# Fitting an antibody to a charged and oily surface

How does a binder cover a surface where charged and oily side chains lie side by side? Burying nonpolar groups is favorable, but burying a charge without a partner is costly. This site, on a bacterial two-component hybrid sensor and regulator, mixes lysine and arginines with nonpolar residues across helices, strands and loops.

Target sequence: MNRLFSEFDALARELGVEKIKTIGDAYMAVAGLPDPNPDAIAAIAKMALGMIDRLGRVNSHFGWPLQIRIGIHSGPVVAGIIGAHRFIYDVWGDTVNVASRLEAYSLPNRIHVSRDIARHLVGRFALEPRGSIDVKGKGKLETFFLSRI

Starting antibody Fv: VH: DVQLQESGPSLVKPSQTLSLTCSVTGDSASRVSVSWIRKFPGNRLEYMGFVHYDGVKYYNPSLKSRISITRDTSKNQYYLDLNSVTTEDTATYYCANNDNAYWGQGTLVTVSA VL: DIVLTQSPATLSVTPGNSVSLSCRASQSVVDFLHWYQQKSHESPRLLIKYTDELESGIPSRFSGSGSGTDFTLSINSVETEDFGMYFCQQVLKDPRTFGGGTKLEIK

A model of the two together, with the target as the first chain:
Amino acid sequence: MNRLFSEFDALARELGVEKIKTIGDAYMAVAGLPDPNPDAIAAIAKMALGMIDRLGRVNSHFGWPLQIRIGIHSGPVVAGIIGAHRFIYDVWGDTVNVASRLEAYSLPNRIHVSRDIARHLVGRFALEPRGSIDVKGKGKLETFFLSRI
Amino acid sequence: DVQLQESGPSLVKPSQTLSLTCSVTGDSASRVSVSWIRKFPGNRLEYMGFVHYDGVKYYNPSLKSRISITRDTSKNQYYLDLNSVTTEDTATYYCANNDNAYWGQGTLVTVSA
Amino acid sequence: DIVLTQSPATLSVTPGNSVSLSCRASQSVVDFLHWYQQKSHESPRLLIKYTDELESGIPSRFSGSGSGTDFTLSINSVETEDFGMYFCQQVLKDPRTFGGGTKLEIK
Repeated sequence: MNRLFSEFDALARELGVEKIKTIGDAYMAVAGLPDPNPDAIAAIAKMALGMIDRLGRVNSHFGWPLQIRIGIHSGPVVAGIIGAHRFIYDVWGDTVNVASRLEAYSLPNRIHVSRDIARHLVGRFALEPRGSIDVKGKGKLETFFLSRI
Repeated sequence: DVQLQESGPSLVKPSQTLSLTCSVTGDSASRVSVSWIRKFPGNRLEYMGFVHYDGVKYYNPSLKSRISITRDTSKNQYYLDLNSVTTEDTATYYCANNDNAYWGQGTLVTVSA
Repeated sequence: DIVLTQSPATLSVTPGNSVSLSCRASQSVVDFLHWYQQKSHESPRLLIKYTDELESGIPSRFSGSGSGTDFTLSINSVETEDFGMYFCQQVLKDPRTFGGGTKLEIK
């Protein structure tokens, strides 16, 4: 796990994507914070595609059968520095919850994205409609799988 | 705001290459992606392809062996080359930004002997 | 390729009346559909993107609706400046395709 997350950290630095945290075996990252990025959504898409590539290489090198599910959503978040004596930069809110649901309902080695993400990426990336998922408190959301053209 | 303007010949002979330039000016012109669209006589529109400012390209399969879309990053100019034209390529050619919110004025290109 | 069929081909209307223009797709485009206006000797003008999002600077008398395969552009209280051609475009699946257009003309 530490080797895989180190590969993801390197990829995030290459693409200007900010790692927020790891939660067990889950990895969370954001683009467009703390500094604005006018192409933030494409950076996250490239990050997600690169994560699948890096996982494939790590698996081959160590003989591992690991698979990854990825969810991407965009929207407002609350960001802040937390702690009186140790500061942790973190994000939270409904946007993060929707991205987590997209990840959970994804398929192995697939990138599951919301409609908002698909709108910004169509034409530059291939988008396959997957249908709706239920999100408690928000109803049904249209979703897509993302891939390279 | 962004402004686009097509330029190039208005008459091309069959079997030659049609070459057009789209000049992009205005705020954020260096980050504009350009699409080429043509309108045939009889009001039929065809999406020809695009080039993103990062170099990613797409060409309509109906044109795939004949079309090339390129960019000069230093001039914010985009080029359309369409090889081996026939009279069926007679159309008004437009360039537009990626969202098609901003269009050039269009240039009529006639293909005839 | 996804075929977009616009109806009617020509629509005659008296200014002040309201109209609806239809665009039907050969397969679902979800809501990835745009509407354009083109007047004589002008470039196309984007009116509505993604089915119902009115483009900046477009009068509020224009609206869009639909999903999947059936889409409608509505013009509430047509003004003389609205006459011209209207095209729909799907932007979900490559190649992006346009409808054949509806001509809106004075009755």

All structures and outcomes here come from modelling, and experiments could tell a different story. H: and L: mark the antibody's heavy and light chains, and residues without a prefix belong to the target. Numbering is sequential along each chain.

At the start, CDR-H2 meets K46 and the loop residues G123 and R124. The light chain covers the helix bearing R115 and R119 and reaches the strand residues P129, E142 and F144. Each step is compared with the working design, the best so far.

## CDR-H1 and the light chain along the arginine helix

Step 1. What does H:V32L do in CDR-H1, where the valine has no steady target contact?

Prediction: Affinity is expected to stay about the same, and the valine remains. Leucine also finds no lasting partner, so its extra carbon probably adds nothing to the interface.

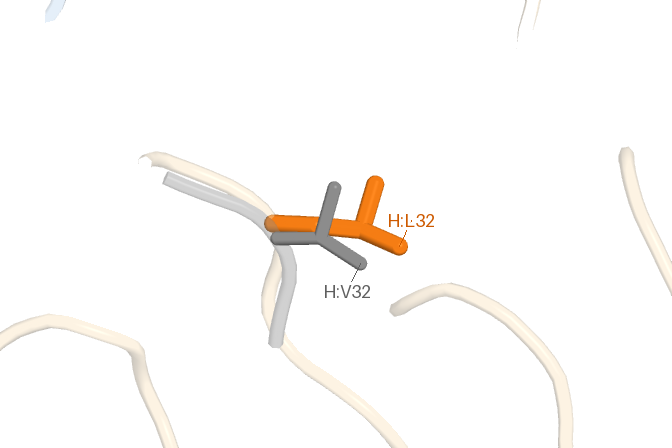
H:V32L has no target residue close enough to draw; close-ups show old side chains in gray, new ones in orange and target residues in blue. Here and below, any dashes link polar atoms that lie close in one sampled model; the text counts only contacts that most of the models share.

Step 2. In CDR-L2, L:Y50 lies against R119 and hydrogen-bonds to its backbone. What follows from L:Y50I?

Prediction: The mutation is expected to reduce affinity sharply and is dropped. The model cannot place this variant reliably. Isoleucine lacks both the hydroxyl and the flat ring, and this step cannot separate those losses.

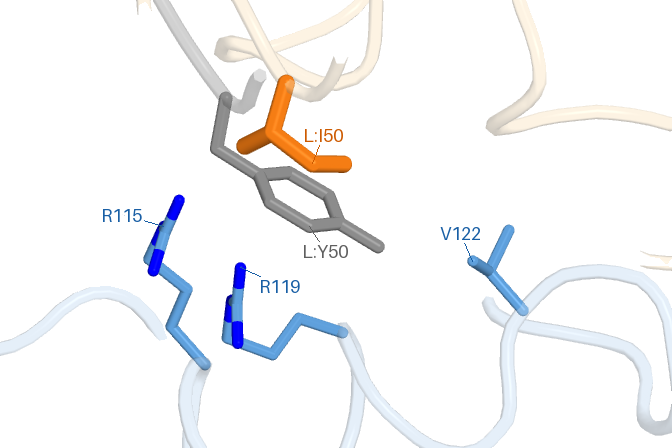
L:Y50I is shown with R115, R119 and V122.

Step 3. H:R31 grazes P38, and L:V91 in CDR-L3 grazes V122. How do H:R31L and L:V91L fare together?

Prediction: Predicted binding is reduced, so neither is kept. The complex has no dependable geometry, and the faint original contacts do not explain the loss.

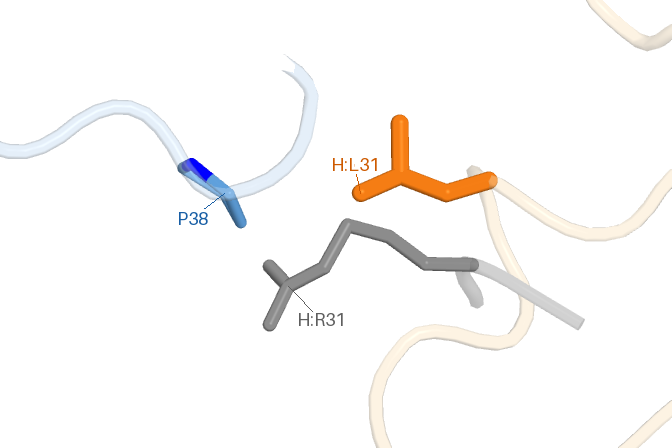
H:R31L is shown with P38.

Step 4. L:D31 in CDR-L1 packs against R115 and forms a salt bridge with it, while L:E53 in CDR-L2 bridges to R119. What happens with L:D31Q and L:E53D?

Prediction: The pair is expected to reduce affinity greatly and is discarded. No reliable binding arrangement emerges. One mutation removes a charge and the other shortens an acid's reach, so either could disrupt pairing with the arginines.

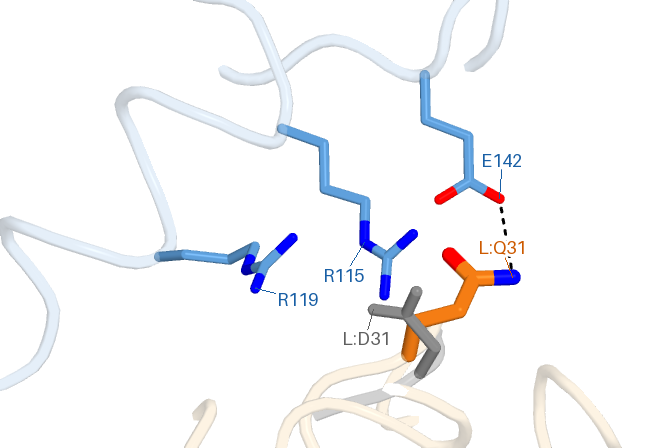
L:D31Q is shown with R115, R119 and E142.

Step 5. What about L:Y50F, at the tyrosine that touches R119 and bonds to its backbone?

Prediction: Predicted binding is improved, and L:F50 enters the working design. The backbone hydrogen bond is gone, but the ring rests on both R119 and V122. Elsewhere, H:F50 gains contact with I149. Set beside the isoleucine result, this suggests that the aromatic face matters more than the hydroxyl, since a ring offers a broad surface to an arginine side chain.

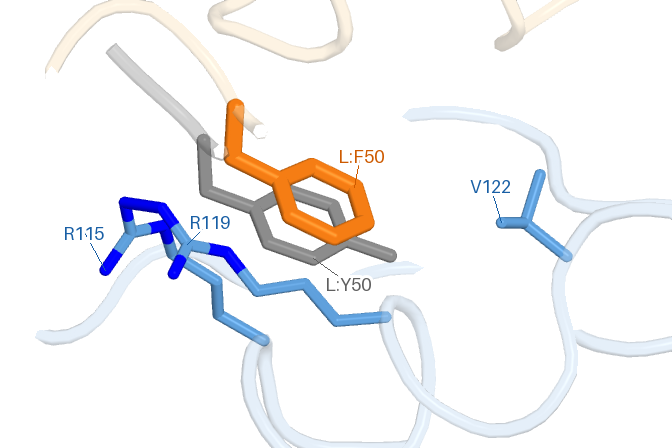
L:Y50F is shown with R115, R119 and V122.

Step 6. L:V30 sits against P129, E142 and F144, and L:D31 now bridges to both R115 and R119. What is the effect of L:V30I with L:D31G?

Prediction: Predicted binding is greatly reduced, and both are set aside. The variant's placement is uncertain. Loss of the L:D31 charge, shared with step 4, is a plausible cause, although a bulkier isoleucine or a more flexible loop could contribute.

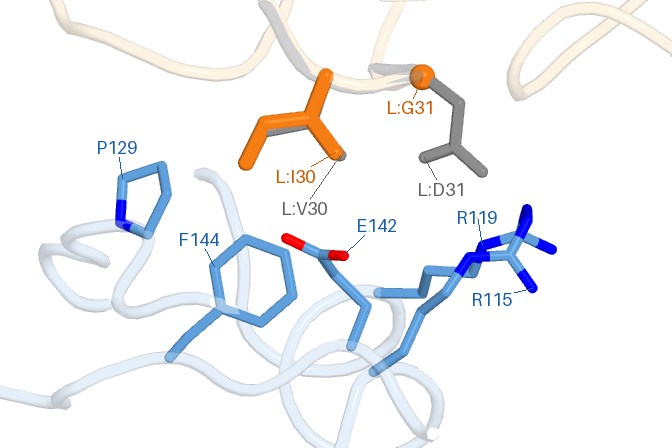
L:V30I and L:D31G, overlaid on the earlier design's pose, are shown with R115, R119, P129, E142 and F144.

## CDR-H2 and CDR-L3 around the R124 loop

Step 7. H:V56 in CDR-H2 makes no lasting target contact. What does H:V56Q bring?

Prediction: Predicted binding is essentially unchanged, so the valine stays. Glutamine packs against R124 and hydrogen-bonds to its side chain and backbone. H:F50 trades I149 for R124, and L:V91 settles on V122. However, H:Y53 loses a hydrogen bond to D39, and H:D54 comes close to that like charge. The gains and costs may cancel.

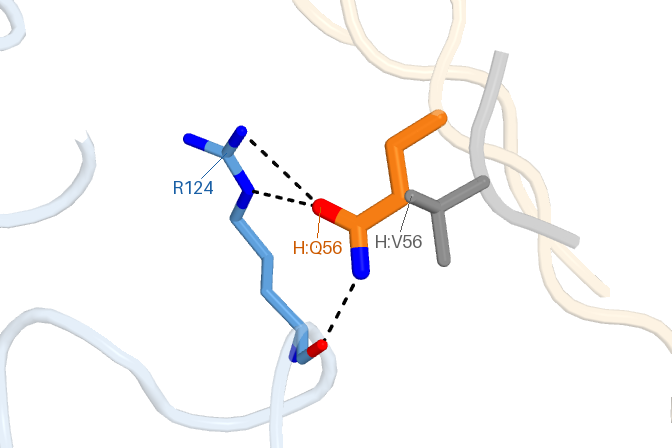
H:V56Q is shown with R124.

Step 8. L:L92 in CDR-L3 rests on P129. How does the complex respond to L:L92D?

Prediction: A large fall in affinity is expected, and leucine is retained. The model finds no trustworthy fit. Aspartate would probably give up water beside a nonpolar patch without gaining a positive partner.

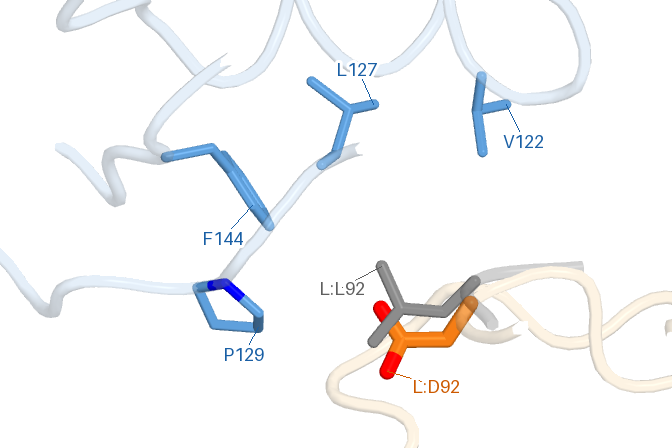
L:L92D, overlaid on the earlier design's pose, is shown with V122, L127, P129 and F144.

Step 9. H:D54 forms salt bridges with K46 and R124. What comes of H:D54Y?

Prediction: This mutation is expected to reduce affinity severely and is not kept. How the variant would sit is unresolved. A bulky, neutral ring likely cannot replace a small acid that pairs with two positive groups.

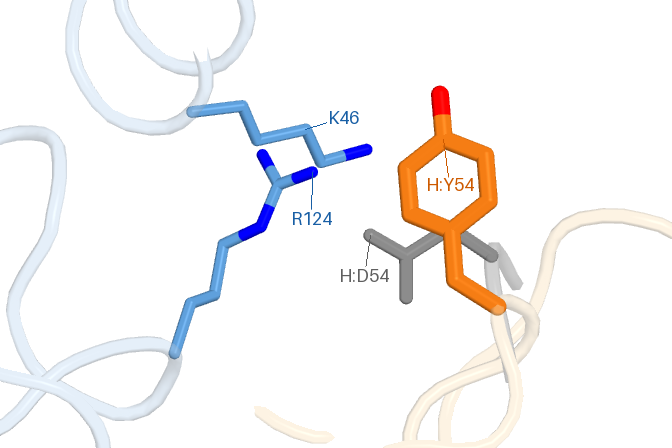
H:D54Y is shown with K46 and R124.

Step 10. In CDR-L3, L:D94 just brushes I149, and L:R96 brushes G123. What do L:D94N and L:R96Q do together?

Prediction: The pair is expected to enhance affinity, and both join the working design. L:N94 hydrogen-bonds to the G123 backbone, while L:Q96 still only skims that glycine. H:R31 now packs against P38, and L:F50 loses V122. Neutral amides may suit this uncharged patch better than charges do, though neither mutation can be credited alone.

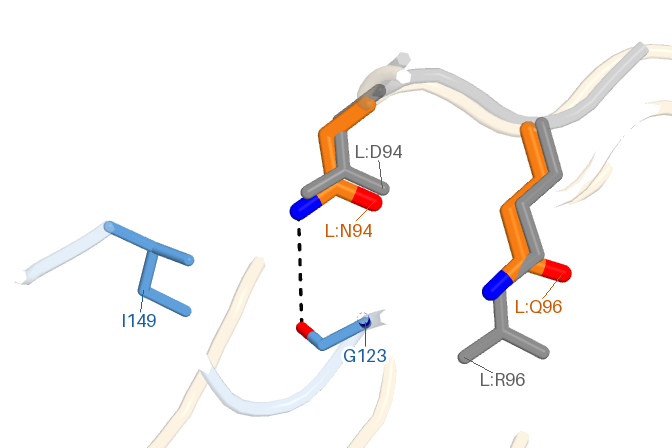
L:D94N and L:R96Q are shown with G123 and I149.

Step 11. H:Y53 hydrogen-bonds to D39, and H:Y58 leans on I149. What results from H:Y53N with H:Y58K?

Prediction: Predicted binding is reduced, so both tyrosines stay. H:N53 has no steady partner, H:K58 hardly reaches I149, and L:N94 loses its bond to G123. Asparagine is probably too short to reach D39, and lysine offers isoleucine less surface than a ring does.

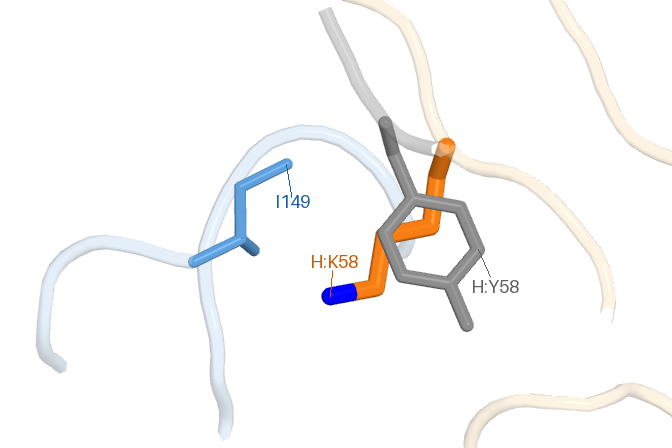
H:Y58K is shown with I149.

Step 12. With H:D54 bridging K46 and R124 and H:Y58 on I149, what do H:D54S and H:Y58R change?

Prediction: The pair is expected to reduce affinity heavily and is dropped. Serine only grazes R124. H:R58 keeps contact with I149 and bonds to the G123 backbone, but the H:Y53 bond to D39 and the L:N94 bond to G123 disappear. Together with step 9, this points to the missing acid, although the arginine may share responsibility.

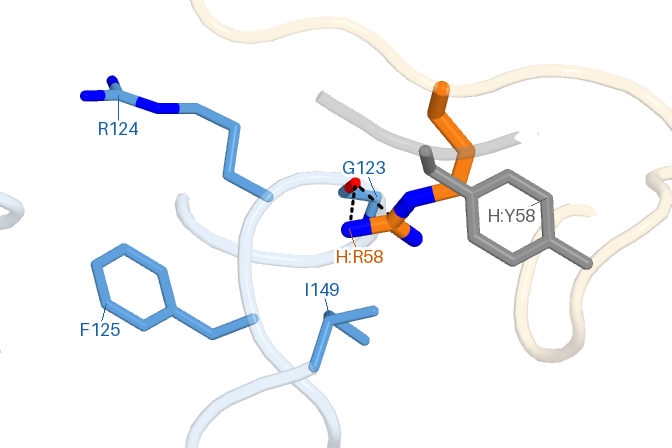
H:Y58R is shown with G123, R124, F125 and I149.

## Across the loop, strands and helix

Step 13. H:V56 now rests on I149, while L:K93 in CDR-L3 lightly touches L127, E128 and P129. What happens with H:V56Q and L:K93Y?

Prediction: Predicted binding is improved, and both are carried forward. H:Q56 again packs against R124 and bonds to its side chain and backbone. L:Y93 lies on P129, and L:L92 gains L127 and F144, while H:Y53 loses D39 and L:V30 loses E142. A ring against proline plausibly helps fill out the nonpolar patch. The glutamine alone made little difference in step 7, but the design has changed since, so the tyrosine's share is uncertain.

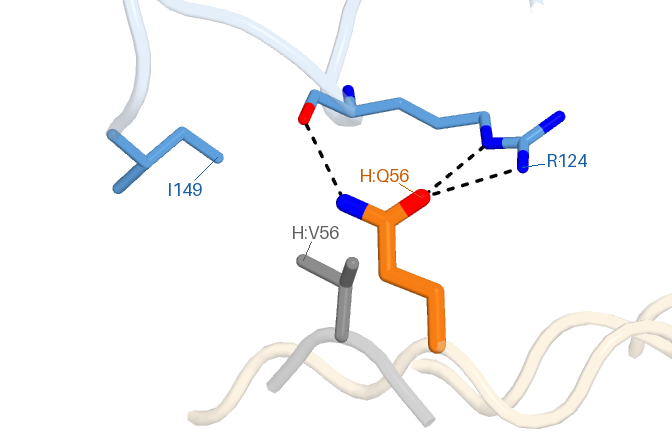
H:V56Q is shown with R124 and I149.

Step 14. H:H52 and H:Q56 both pack against R124 and hydrogen-bond to it. How do H:H52Q and H:Q56W fare?

Prediction: These mutations are expected to reduce affinity, and neither is adopted. H:Q52 touches R124 without a hydrogen bond, and H:W56 lies against K46 and F125 instead. H:D54 loses its bridge to R124, though L:D31 gains one to R119. The added packing apparently fails to repay the lost polar network around R124.

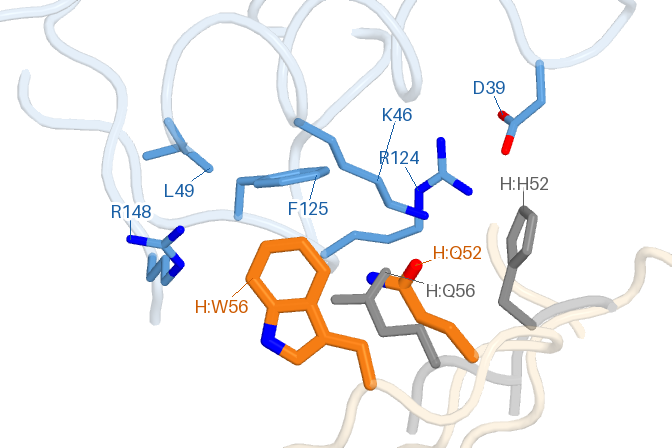
H:Q56W and H:H52Q are shown with nearby residues including K46, R124 and F125.

Step 15. L:F50 covers R119, and L:Y93 covers P129. What follows from L:F50W with L:Y93P?

Prediction: Predicted binding is about the same, and the working design stands. Tryptophan still covers R119, consistent with a preference for a ring, and L:D31 gains a bridge to that arginine. Proline makes no steady contact, and L:L92 loses L127 and F144. Opposing effects may be hidden within the pair.

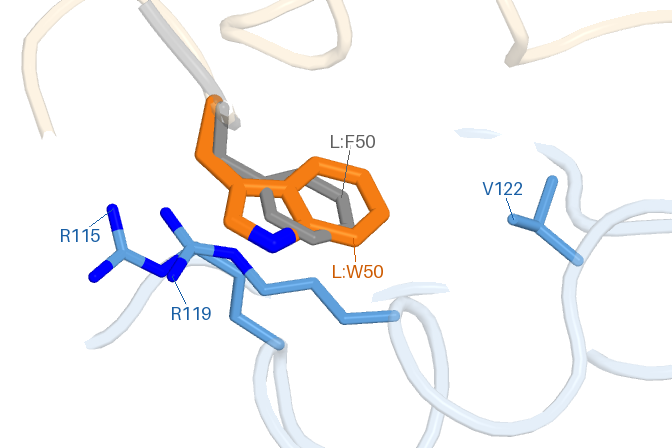
L:F50W is shown with R115, R119 and V122.

## The whole interface

The best design comes from step 13 and carries H:V56Q, L:Y50F, L:K93Y, L:D94N and L:R96Q. Its predicted binding is greatly improved over the start, and its interface is modelled with confidence.

Final sequence: VH: DVQLQESGPSLVKPSQTLSLTCSVTGDSASRVSVSWIRKFPGNRLEYMGFVHYDGQKYYNPSLKSRISITRDTSKNQYYLDLNSVTTEDTATYYCANNDNAYWGQGTLVTVSA VL: DIVLTQSPATLSVTPGNSVSLSCRASQSVVDFLHWYQQKSHESPRLLIKFTDELESGIPSRFSGSGSGTDFTLSINSVETEDFGMYFCQQVLYNPQTFGGGTKLEIK

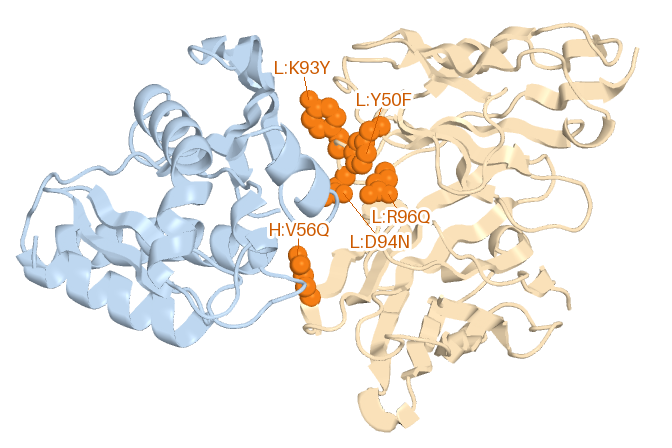
The final complex has the target in pale blue, the binder in pale orange and side chains that differ from the start as orange spheres.

The predictions favor acids facing the target's positive residues: H:D54 at K46 and R124, L:D31 at R115, and L:E53 at R119. The two light-chain acids are changed only alongside other mutations, so their separate worth is less certain. Around R124, the favored design also has hydrogen-bonding side chains at H:52 and H:56.

Rings and nonpolar side chains carry the rest. The models favor an aromatic at L:50 over R119, with phenylalanine ahead of tyrosine. L:V30, L:L92 and L:Y93 cover the strand patch of L127, P129 and F144, and H:Y58 covers I149. L:F32 and H:F50, never mutated here, pack against the R119 helix and the R124 loop respectively. Near G123, neutral amides at L:94 and L:96 are favored as a pair.

The predictions argue against removing the paired acids, putting isoleucine at L:50, placing an acid at L:92, or trading the hydrogen bonds around R124 for bulk.